# A Minibinder on a PqqD Family Protein: Side Chains at the Interface

Target, a PqqD family protein from unclassified Deltaproteobacteria: MNGNPVQVEGLEINEVVDGFIIYDSKTDRVHVLNHTAAFILQLCNGKHSIEEILEITQKAYSLPSIPEAEIREHVDRLTKEGLIRYD

Starting template, a 71-residue minibinder: SEKEEIKKFVKSIKEILVENPDMTAKEFVEIFYREIKNLSKEVAEKLLKLIKNKKPSTVVKIFIDLAKELQ

Folding the sequences together gives this model.
Amino acid sequence: MNGNPVQVEGLEINEVVDGFIIYDSKTDRVHVLNHTAAFILQLCNGKHSIEEILEITQKAYSLPSIPEAEIREHVDRLTKEGLIRYD
Amino acid sequence: SEKEEIKKFVKSIKEILVENPDMTAKEFVEIFYREIKNLSKEVAEKLLKLIKNKKPSTVVKIFIDLAKELQ
């Protein structure tokens, strides 16, 4: 990927009990994310490379190693659902 | 109680959304109407009045508000 991931415009991100509900006003779609996916989405502000997101997430969850495959899967899902783009 | 029924309703819809994590607002409204059938008549009528004549995006926002206020 060529740039840092950034949230697309028009997302209404709503914390609810046990997760997040996101309404995308541009596509009129509803998304549900668990806390980990939502945490990653919030890091997608254009200021963090994927490598930085891996390290930040490892530290935030006190993980013994970087769960690269799982985090990349979350990022890929966010991309496929149209919630993030690369700048 | 009404509060407990609404809490279970919200939980049921969230579980459906976890299994189908990406849907249109129109599809969401269909799920909302379907899950209302599991409520008592009194509570179902209150929720139906709340969403009456609302466009799908507004129904999504109403559900989000319900989900934020429940624990």

No binding was ever measured here; the structures and the effects of every mutation alike are the output of a structure prediction model.

## 1. Lys11Arg

Lys11Arg, on the binder's first helix, was predicted to bind about as well as the template, which stayed unchanged. Neither the lysine nor the arginine held a lasting contact with the target. Both side chains are positively charged, so the swap probably offered the target little that was new. Small shifts appeared elsewhere, among them the loss of a backbone hydrogen bond between the binder's Pro21 and the target's Val32.

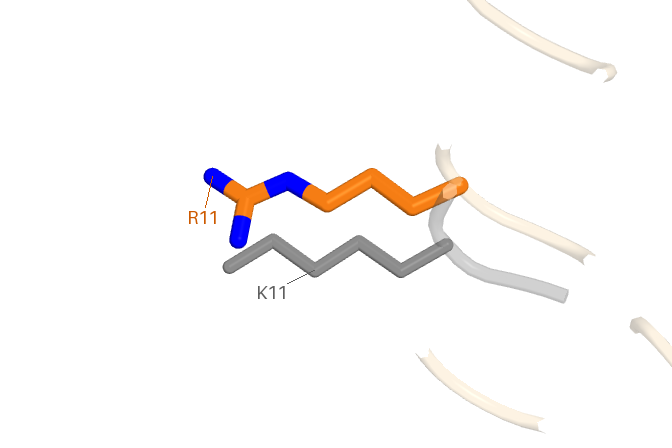
Lys11Arg, with the old side chain in gray and the new one in orange; no target residue, which would be blue, is close enough to be drawn. The close-ups each come from a single predicted structure, whose polar contacts are dashed; the text counts only contacts that most of the models share.

## 2. Ala67Gly

Ala67Gly, on helix 4, was strongly disfavored by the calculation, and the template was kept. The alanine's methyl group had rested against the target's Val16. Glycine has no side chain, and it was left with only marginal contact to the target's Val16 and Val17. Losing that small hydrophobic contact may be part of the reason for the large predicted loss.

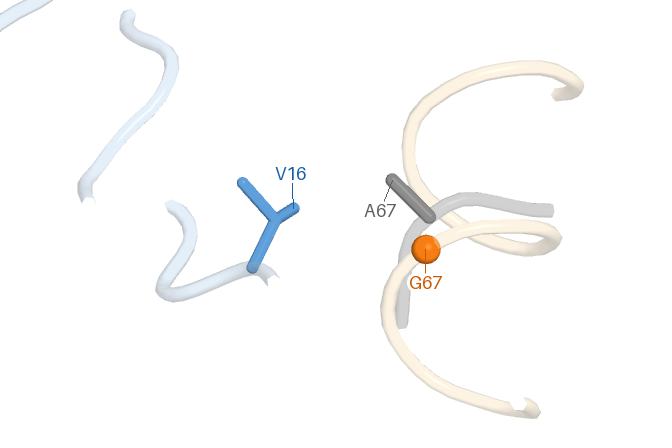
Ala67Gly beside the target's Val16.

## 3. Lys61His

Lys61His, also on helix 4, outperformed the template in silico and replaced it. Lys61 had formed a salt bridge with the target's Glu12 while lying against the target's Tyr23. His61 kept the contact with Tyr23 and met Glu12 through a hydrogen bond instead. Histidine's aromatic ring may suit a place beside both a tyrosine and an acid.

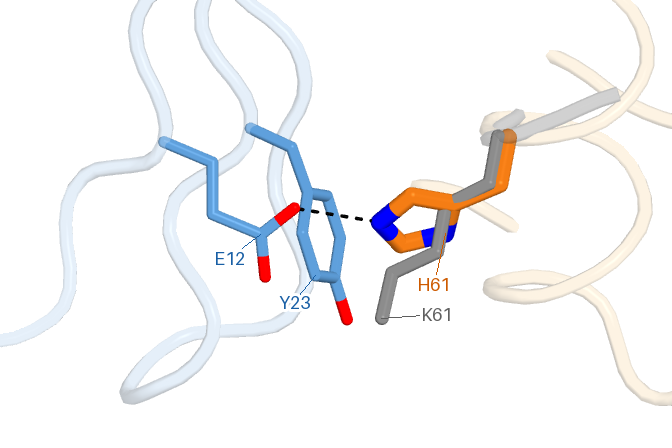
Lys61His beside the target's Glu12 and Tyr23.

## 4. Lys14Arg + Ala25Ser + Ile64Leu + Gln71Ser

Together, Lys14Arg, Ala25Ser, Ile64Leu and Gln71Ser were predicted to bind more weakly than the template, which remained in place. The Lys14 side chain had hydrogen-bonded to the backbone of the target's Val17; Arg14 formed a salt bridge with the target's Asp18 instead. Ser25 kept its backbone pairing with the target's Asp28, Leu64 still touched Asn14 and Ile21, and Ser71 still touched Val17. With so much preserved, the contacts do not explain the loss, nor can it be assigned to one mutation.

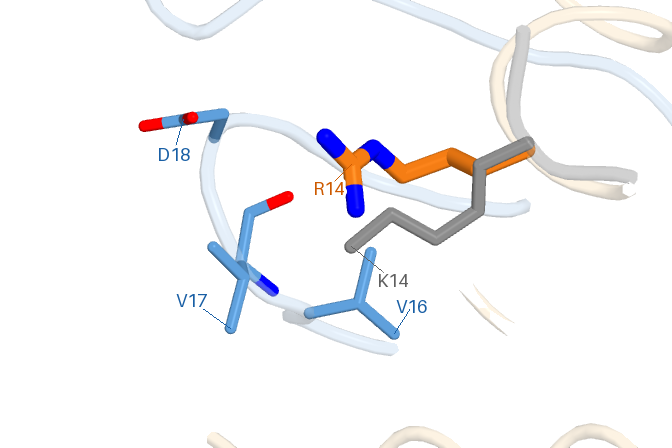
Lys14Arg near the target's Val16, Val17 and Asp18.

## 5. Ala25Ser

Ala25Ser on its own, at the start of helix 2, ranked level with the template in silico and was not carried forward. The backbone hydrogen bond between residue 25 and the target's Asp28 survived, and the serine side chain added a second one to the same aspartate. The small hydroxyl probably replaced the alanine's contact without improving much on it.

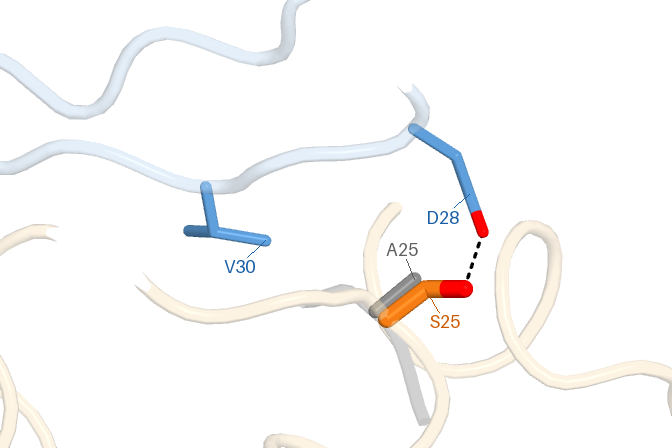
Ala25Ser near the target's Asp28 and Val30.

## 6. Asp22Gln + Ser57Leu + Val60Lys + Ile64His

The combination of Asp22Gln, Ser57Leu, Val60Lys and Ile64His carried a large predicted loss, and the template stood. In the template, Asp22 formed a salt bridge with the target's Arg29, Ser57 touched Tyr23, Val60 touched Val30, and Ile64 lay on Asn14 and Ile21. The model could not place the variant reliably, so its new contacts cannot be read. Putting polar or charged groups at 60 and 64, against hydrophobic target residues, is a plausible cause, but the four effects are not separated.

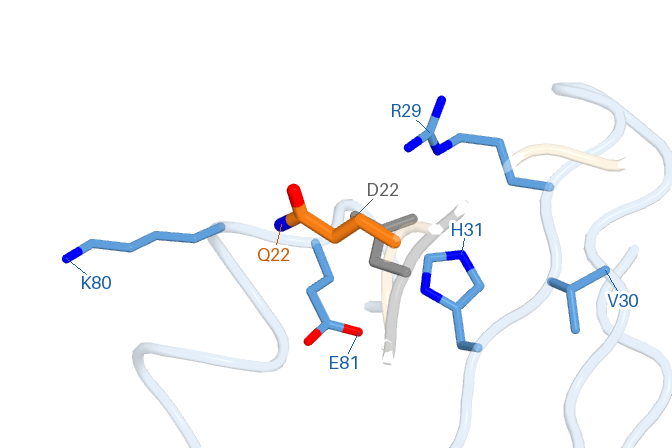
Asp22Gln, laid onto the earlier design's pose, near the target's Arg29, Val30, His31, Lys80 and Glu81.

## 7. Met23Ala + His61Asp + Phe63Trp + Lys68Asn

Met23Ala, His61Asp, Phe63Trp and Lys68Asn, made together, ranked far worse in silico, leaving the template as it was. Met23 had paired with the target's Val30 through its backbone, His61 had bonded to Glu12, Phe63 had covered Ile21, and Lys68 had hydrogen-bonded to Asn14. Again no dependable placement emerged. Asp61 would bring a negative charge towards the target's Glu12, which may have contributed, though no single mutation can be blamed.

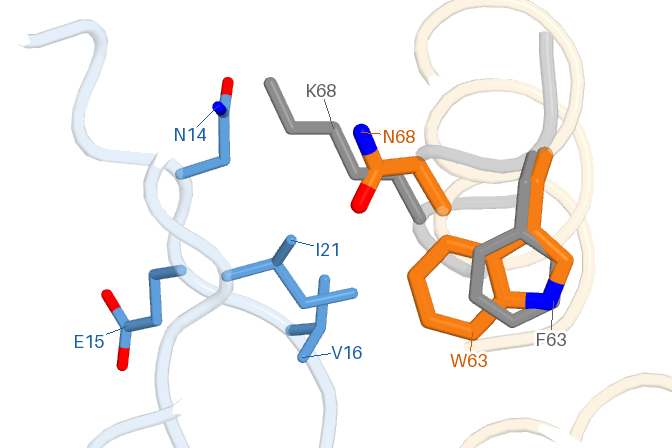
Lys68Asn and Phe63Trp, laid onto the earlier design's pose, near the target's Asn14, Glu15, Val16 and Ile21.

## 8. Lys14Arg + Met23Gln + Ala25Gln + Val60Thr

Lys14Arg, Met23Gln, Ala25Gln and Val60Thr were, as a set, heavily disfavored by the calculation, and the template did not change. They touched the Lys14 bond to the target's Val17, the backbone pairings of Met23 with Val30 and Ala25 with Asp28, and the contact of Val60 with Val30. The variant's position was too uncertain to show what replaced them. Threonine's polar hydroxyl may suit the target's Val30 less well than valine did, but this round does not isolate it.

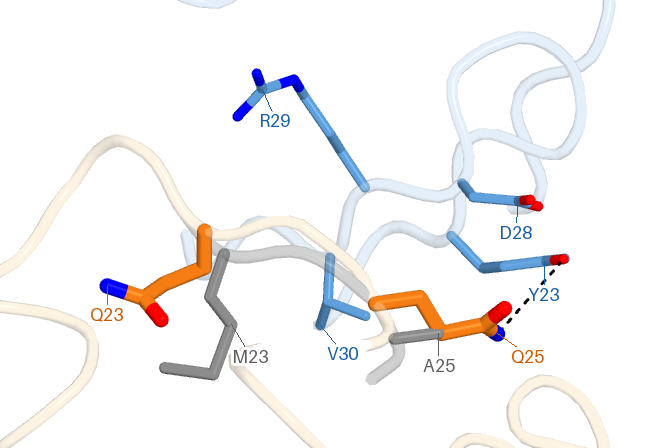
Ala25Gln and Met23Gln near the target's Tyr23, Asp28, Arg29 and Val30.

## 9. His61Phe

His61Phe was predicted to bind more weakly than the template, which was retained. Phe61 still lay against the target's Glu12 and Tyr23, but the hydrogen bond to Glu12 was gone. Away from the mutation, the binder's Ala25 lost its side-chain contact with the target's Asp28. Phenylalanine is aromatic but nonpolar, so it probably cannot satisfy the charged glutamate as histidine did.

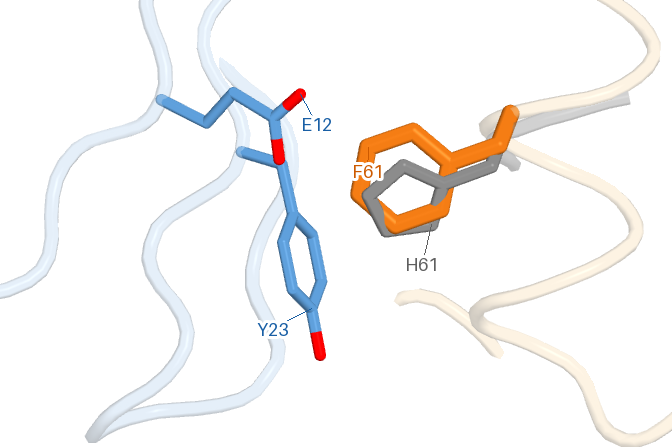
His61Phe beside the target's Glu12 and Tyr23.

## 10. Thr24Pro

Thr24Pro, on the binder's short strand, was favored by the calculation and became the new template. Thr24 had made only slight contact with the target's Asp28 and Arg29. Pro24 settled against Arg29, and this added nonpolar contact may account for the predicted gain.

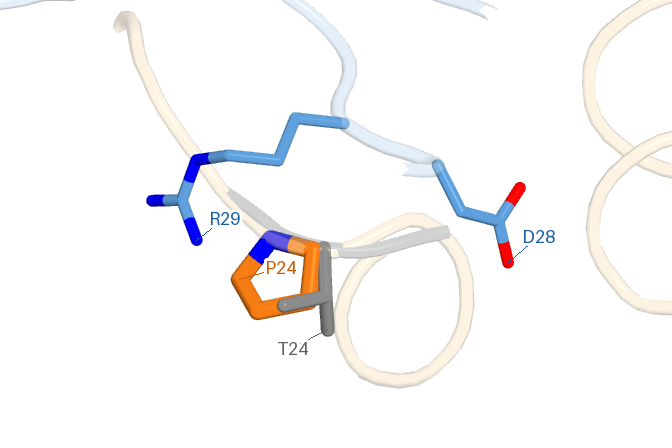
Thr24Pro beside the target's Asp28 and Arg29.

## 11. Ile64Glu

Ile64Glu underperformed in silico by a wide margin, so the template held. Ile64 had covered the target's Asn14 and Ile21; Glu64 kept Asn14 but lost Ile21. Neighboring contacts rearranged too: the binder's Val60 moved from the target's Tyr23 and Val30 to Ile21, and Asp22 lost a hydrogen bond to His31. A negative charge is a poor match for a hydrophobic isoleucine, which likely underlies the large loss.

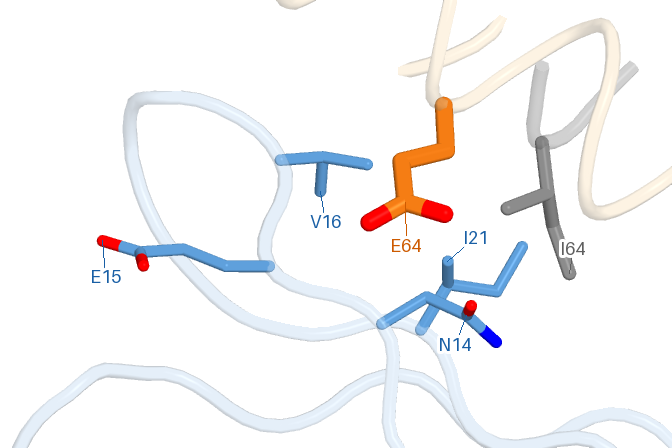
Ile64Glu near the target's Asn14, Glu15, Val16 and Ile21.

## 12. Asp22Gly + Pro24Lys + Ser57Lys + His61Lys

Asp22Gly, Pro24Lys, Ser57Lys and His61Lys together left predicted binding essentially where it was, and the template was kept. Gly22 gave up the salt bridge with the target's Arg29 but hydrogen-bonded through its backbone to Arg29 and Val30. Lys24 sat near the like-charged Arg29, Lys57 still touched Tyr23, and Lys61 formed a salt bridge with Glu12. Favorable and unfavorable charge pairs may have offset one another, though the separate effects are unknown.

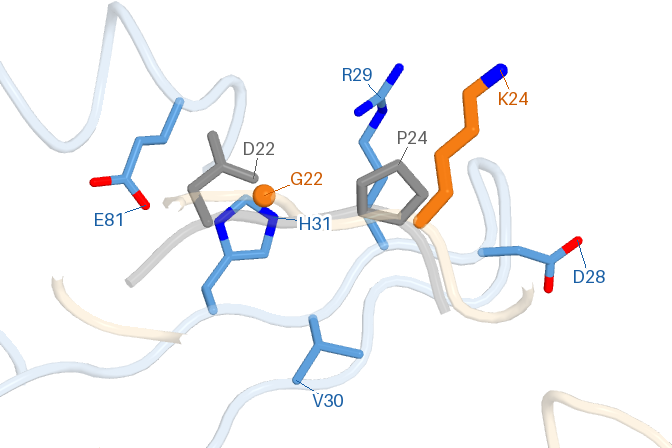
Asp22Gly and Pro24Lys near the target's Asp28, Arg29, Val30, His31 and Glu81.

## 13. Pro21Thr + Met23Ala + Phe63Met + Leu70Glu

With Pro21Thr, Met23Ala, Phe63Met and Leu70Glu in place, the design ranked far worse in silico, and the template stayed. Thr21 and Ala23 kept their backbone hydrogen bonds to the target's Val32 and Val30, but residue 21 lost its contacts with Val32 and Arg77. Glu70 gained a contact with Val17, whereas Met63 no longer reached Ile21. That lost hydrophobic contact may have mattered, but the mutations were not tested apart.

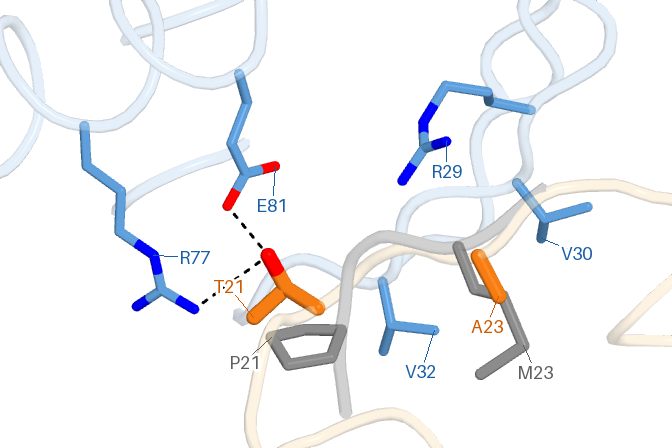
Pro21Thr and Met23Ala near the target's Arg29, Val30, Val32, Arg77 and Glu81.

## 14. Lys7Leu + Lys11Arg + Asp22Gly + Ala25Ser

Lys7Leu, Lys11Arg, Asp22Gly and Ala25Ser together brought a predicted gain and formed the next template. Leu7 reached the target's Val17, and Arg11 formed a salt bridge with Asp18. Gly22 exchanged Asp22's salt bridge with Arg29 for backbone hydrogen bonds to Arg29, Val30 and His31, while Ser25 bonded to Asp28. New hydrophobic contact at Val17 may have helped. Lys11Arg and Ala25Ser had each been neutral alone on earlier templates, but the credit still cannot be divided.

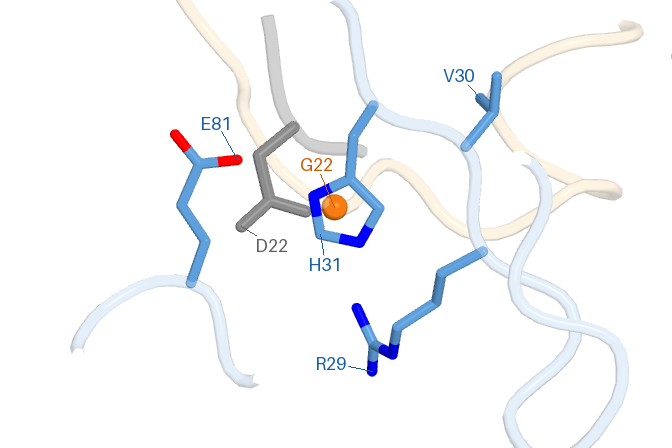
Asp22Gly near the target's Arg29, Val30, His31 and Glu81.

## 15. Phe28Tyr

Phe28Tyr, on helix 2, brought a large predicted loss, and the template was not replaced. Phe28 had no lasting contact with the target, and the variant could not be placed with any certainty. The interface contacts therefore do not explain why one added hydroxyl should cost so much.

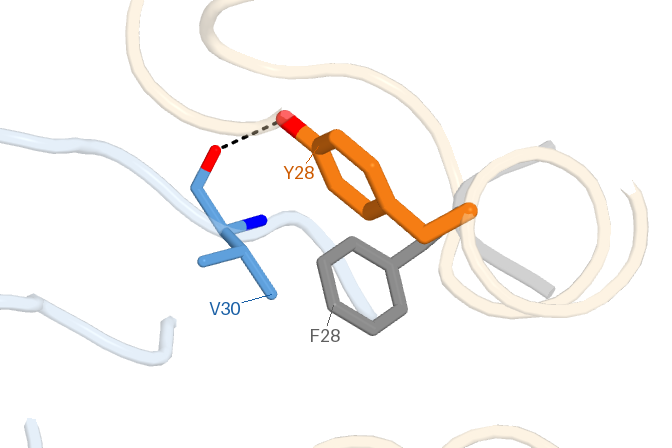
Phe28Tyr near the target's Val30.

## 16. Leu7Tyr

Leu7Tyr was rated on a par with the template, which remained. Tyr7 kept the contact with the target's Val17 and added a hydrogen bond to Asp18, but the binder's Arg11 lost its salt bridge with that same aspartate. One polar interaction seems to have been traded for another.

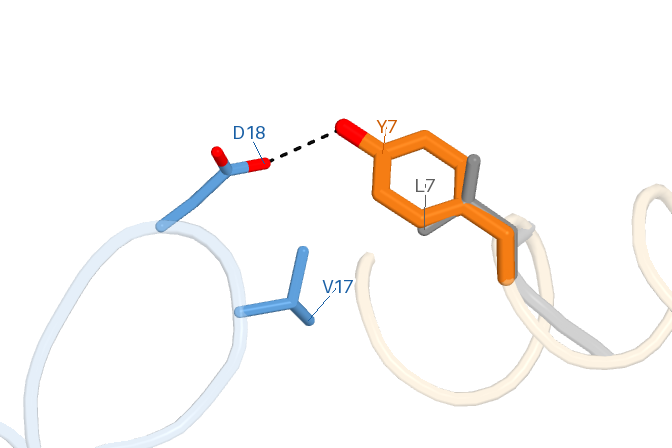
Leu7Tyr beside the target's Val17 and Asp18.

## 17. Leu17Ile + Phe28Tyr + Phe63Leu + Ala67Phe

Leu17Ile, Phe28Tyr, Phe63Leu and Ala67Phe, combined, were strongly disfavored by the calculation, and the template survived. Ile17 still covered the target's Val30 and Val32, and Tyr28 touched Val30. Leu63, however, lost Ile21, and Phe67 reached Val16 and Ile21 without the backbone hydrogen bond to Val17. The binder's Leu7 and Leu70 also came away from Val17. Phe28Tyr had been costly alone, so it may account for much of the loss; the other shares remain unknown.

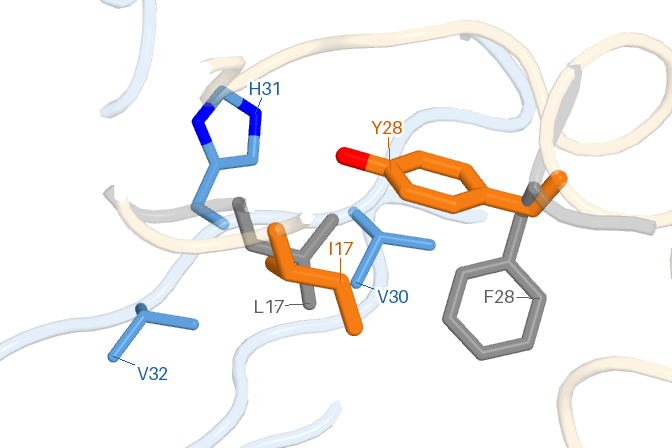
Leu17Ile and Phe28Tyr near the target's Val30, His31 and Val32.

## The best design

The template from round 14 was the best overall, with a large predicted gain over the starting design. It carries Lys7Leu, Lys11Arg, Asp22Gly, Thr24Pro, Ala25Ser and Lys61His: SEKEEILKFVRSIKEILVENPGMPSKEFVEIFYREIKNLSKEVAEKLLKLIKNKKPSTVVHIFIDLAKELQ

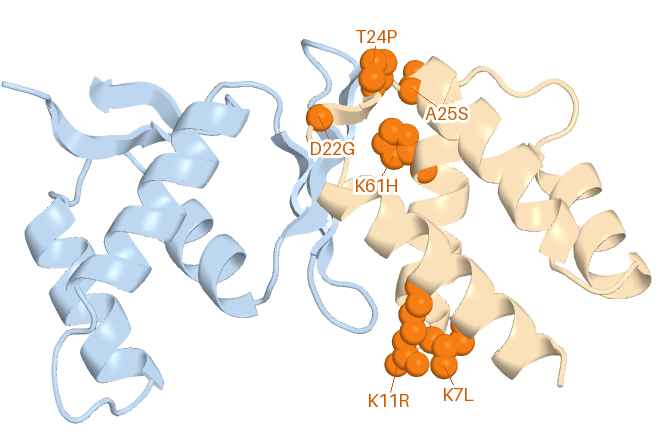
The whole final complex, with the target in pale blue, the binder in pale orange, and the side chains that differ from the start as orange spheres.

## What this target wants from a binder

The predictions favor a hydrophobic face on the binder's helix 4, where Val60, Phe63, Ile64 and Ala67 meet the target's Val16, Ile21, Tyr23 and Val30. The clearest warnings are against a negative charge at 64 and glycine at 67, each costly alone. Replacements at 60 and 63 appeared only in combinations that fared badly, so keeping valine and phenylalanine there is the cautious reading.

Position 61 needs a side chain that can answer the target's Glu12 and also lie beside Tyr23. Histidine was preferred to lysine and phenylalanine in direct comparisons; aspartate was tried only within a failing group.

Along the binder's strand, backbone hydrogen bonds to the target's Val30 and neighboring residues recur in the better predictions. Glycine at 22 was compatible with a gain, so the salt bridge from Asp22 to Arg29 does not look essential. Proline at 24 was favored alone, and serine at 25 was tolerated.

On helix 1, leucine or tyrosine at 7 can cover the target's Val17, while arginine at 11 can pair with Asp18, though its own contribution is unproven. Finally, Phe28 is best left alone: its change to tyrosine was predicted to be costly even though it makes no lasting contact with the target.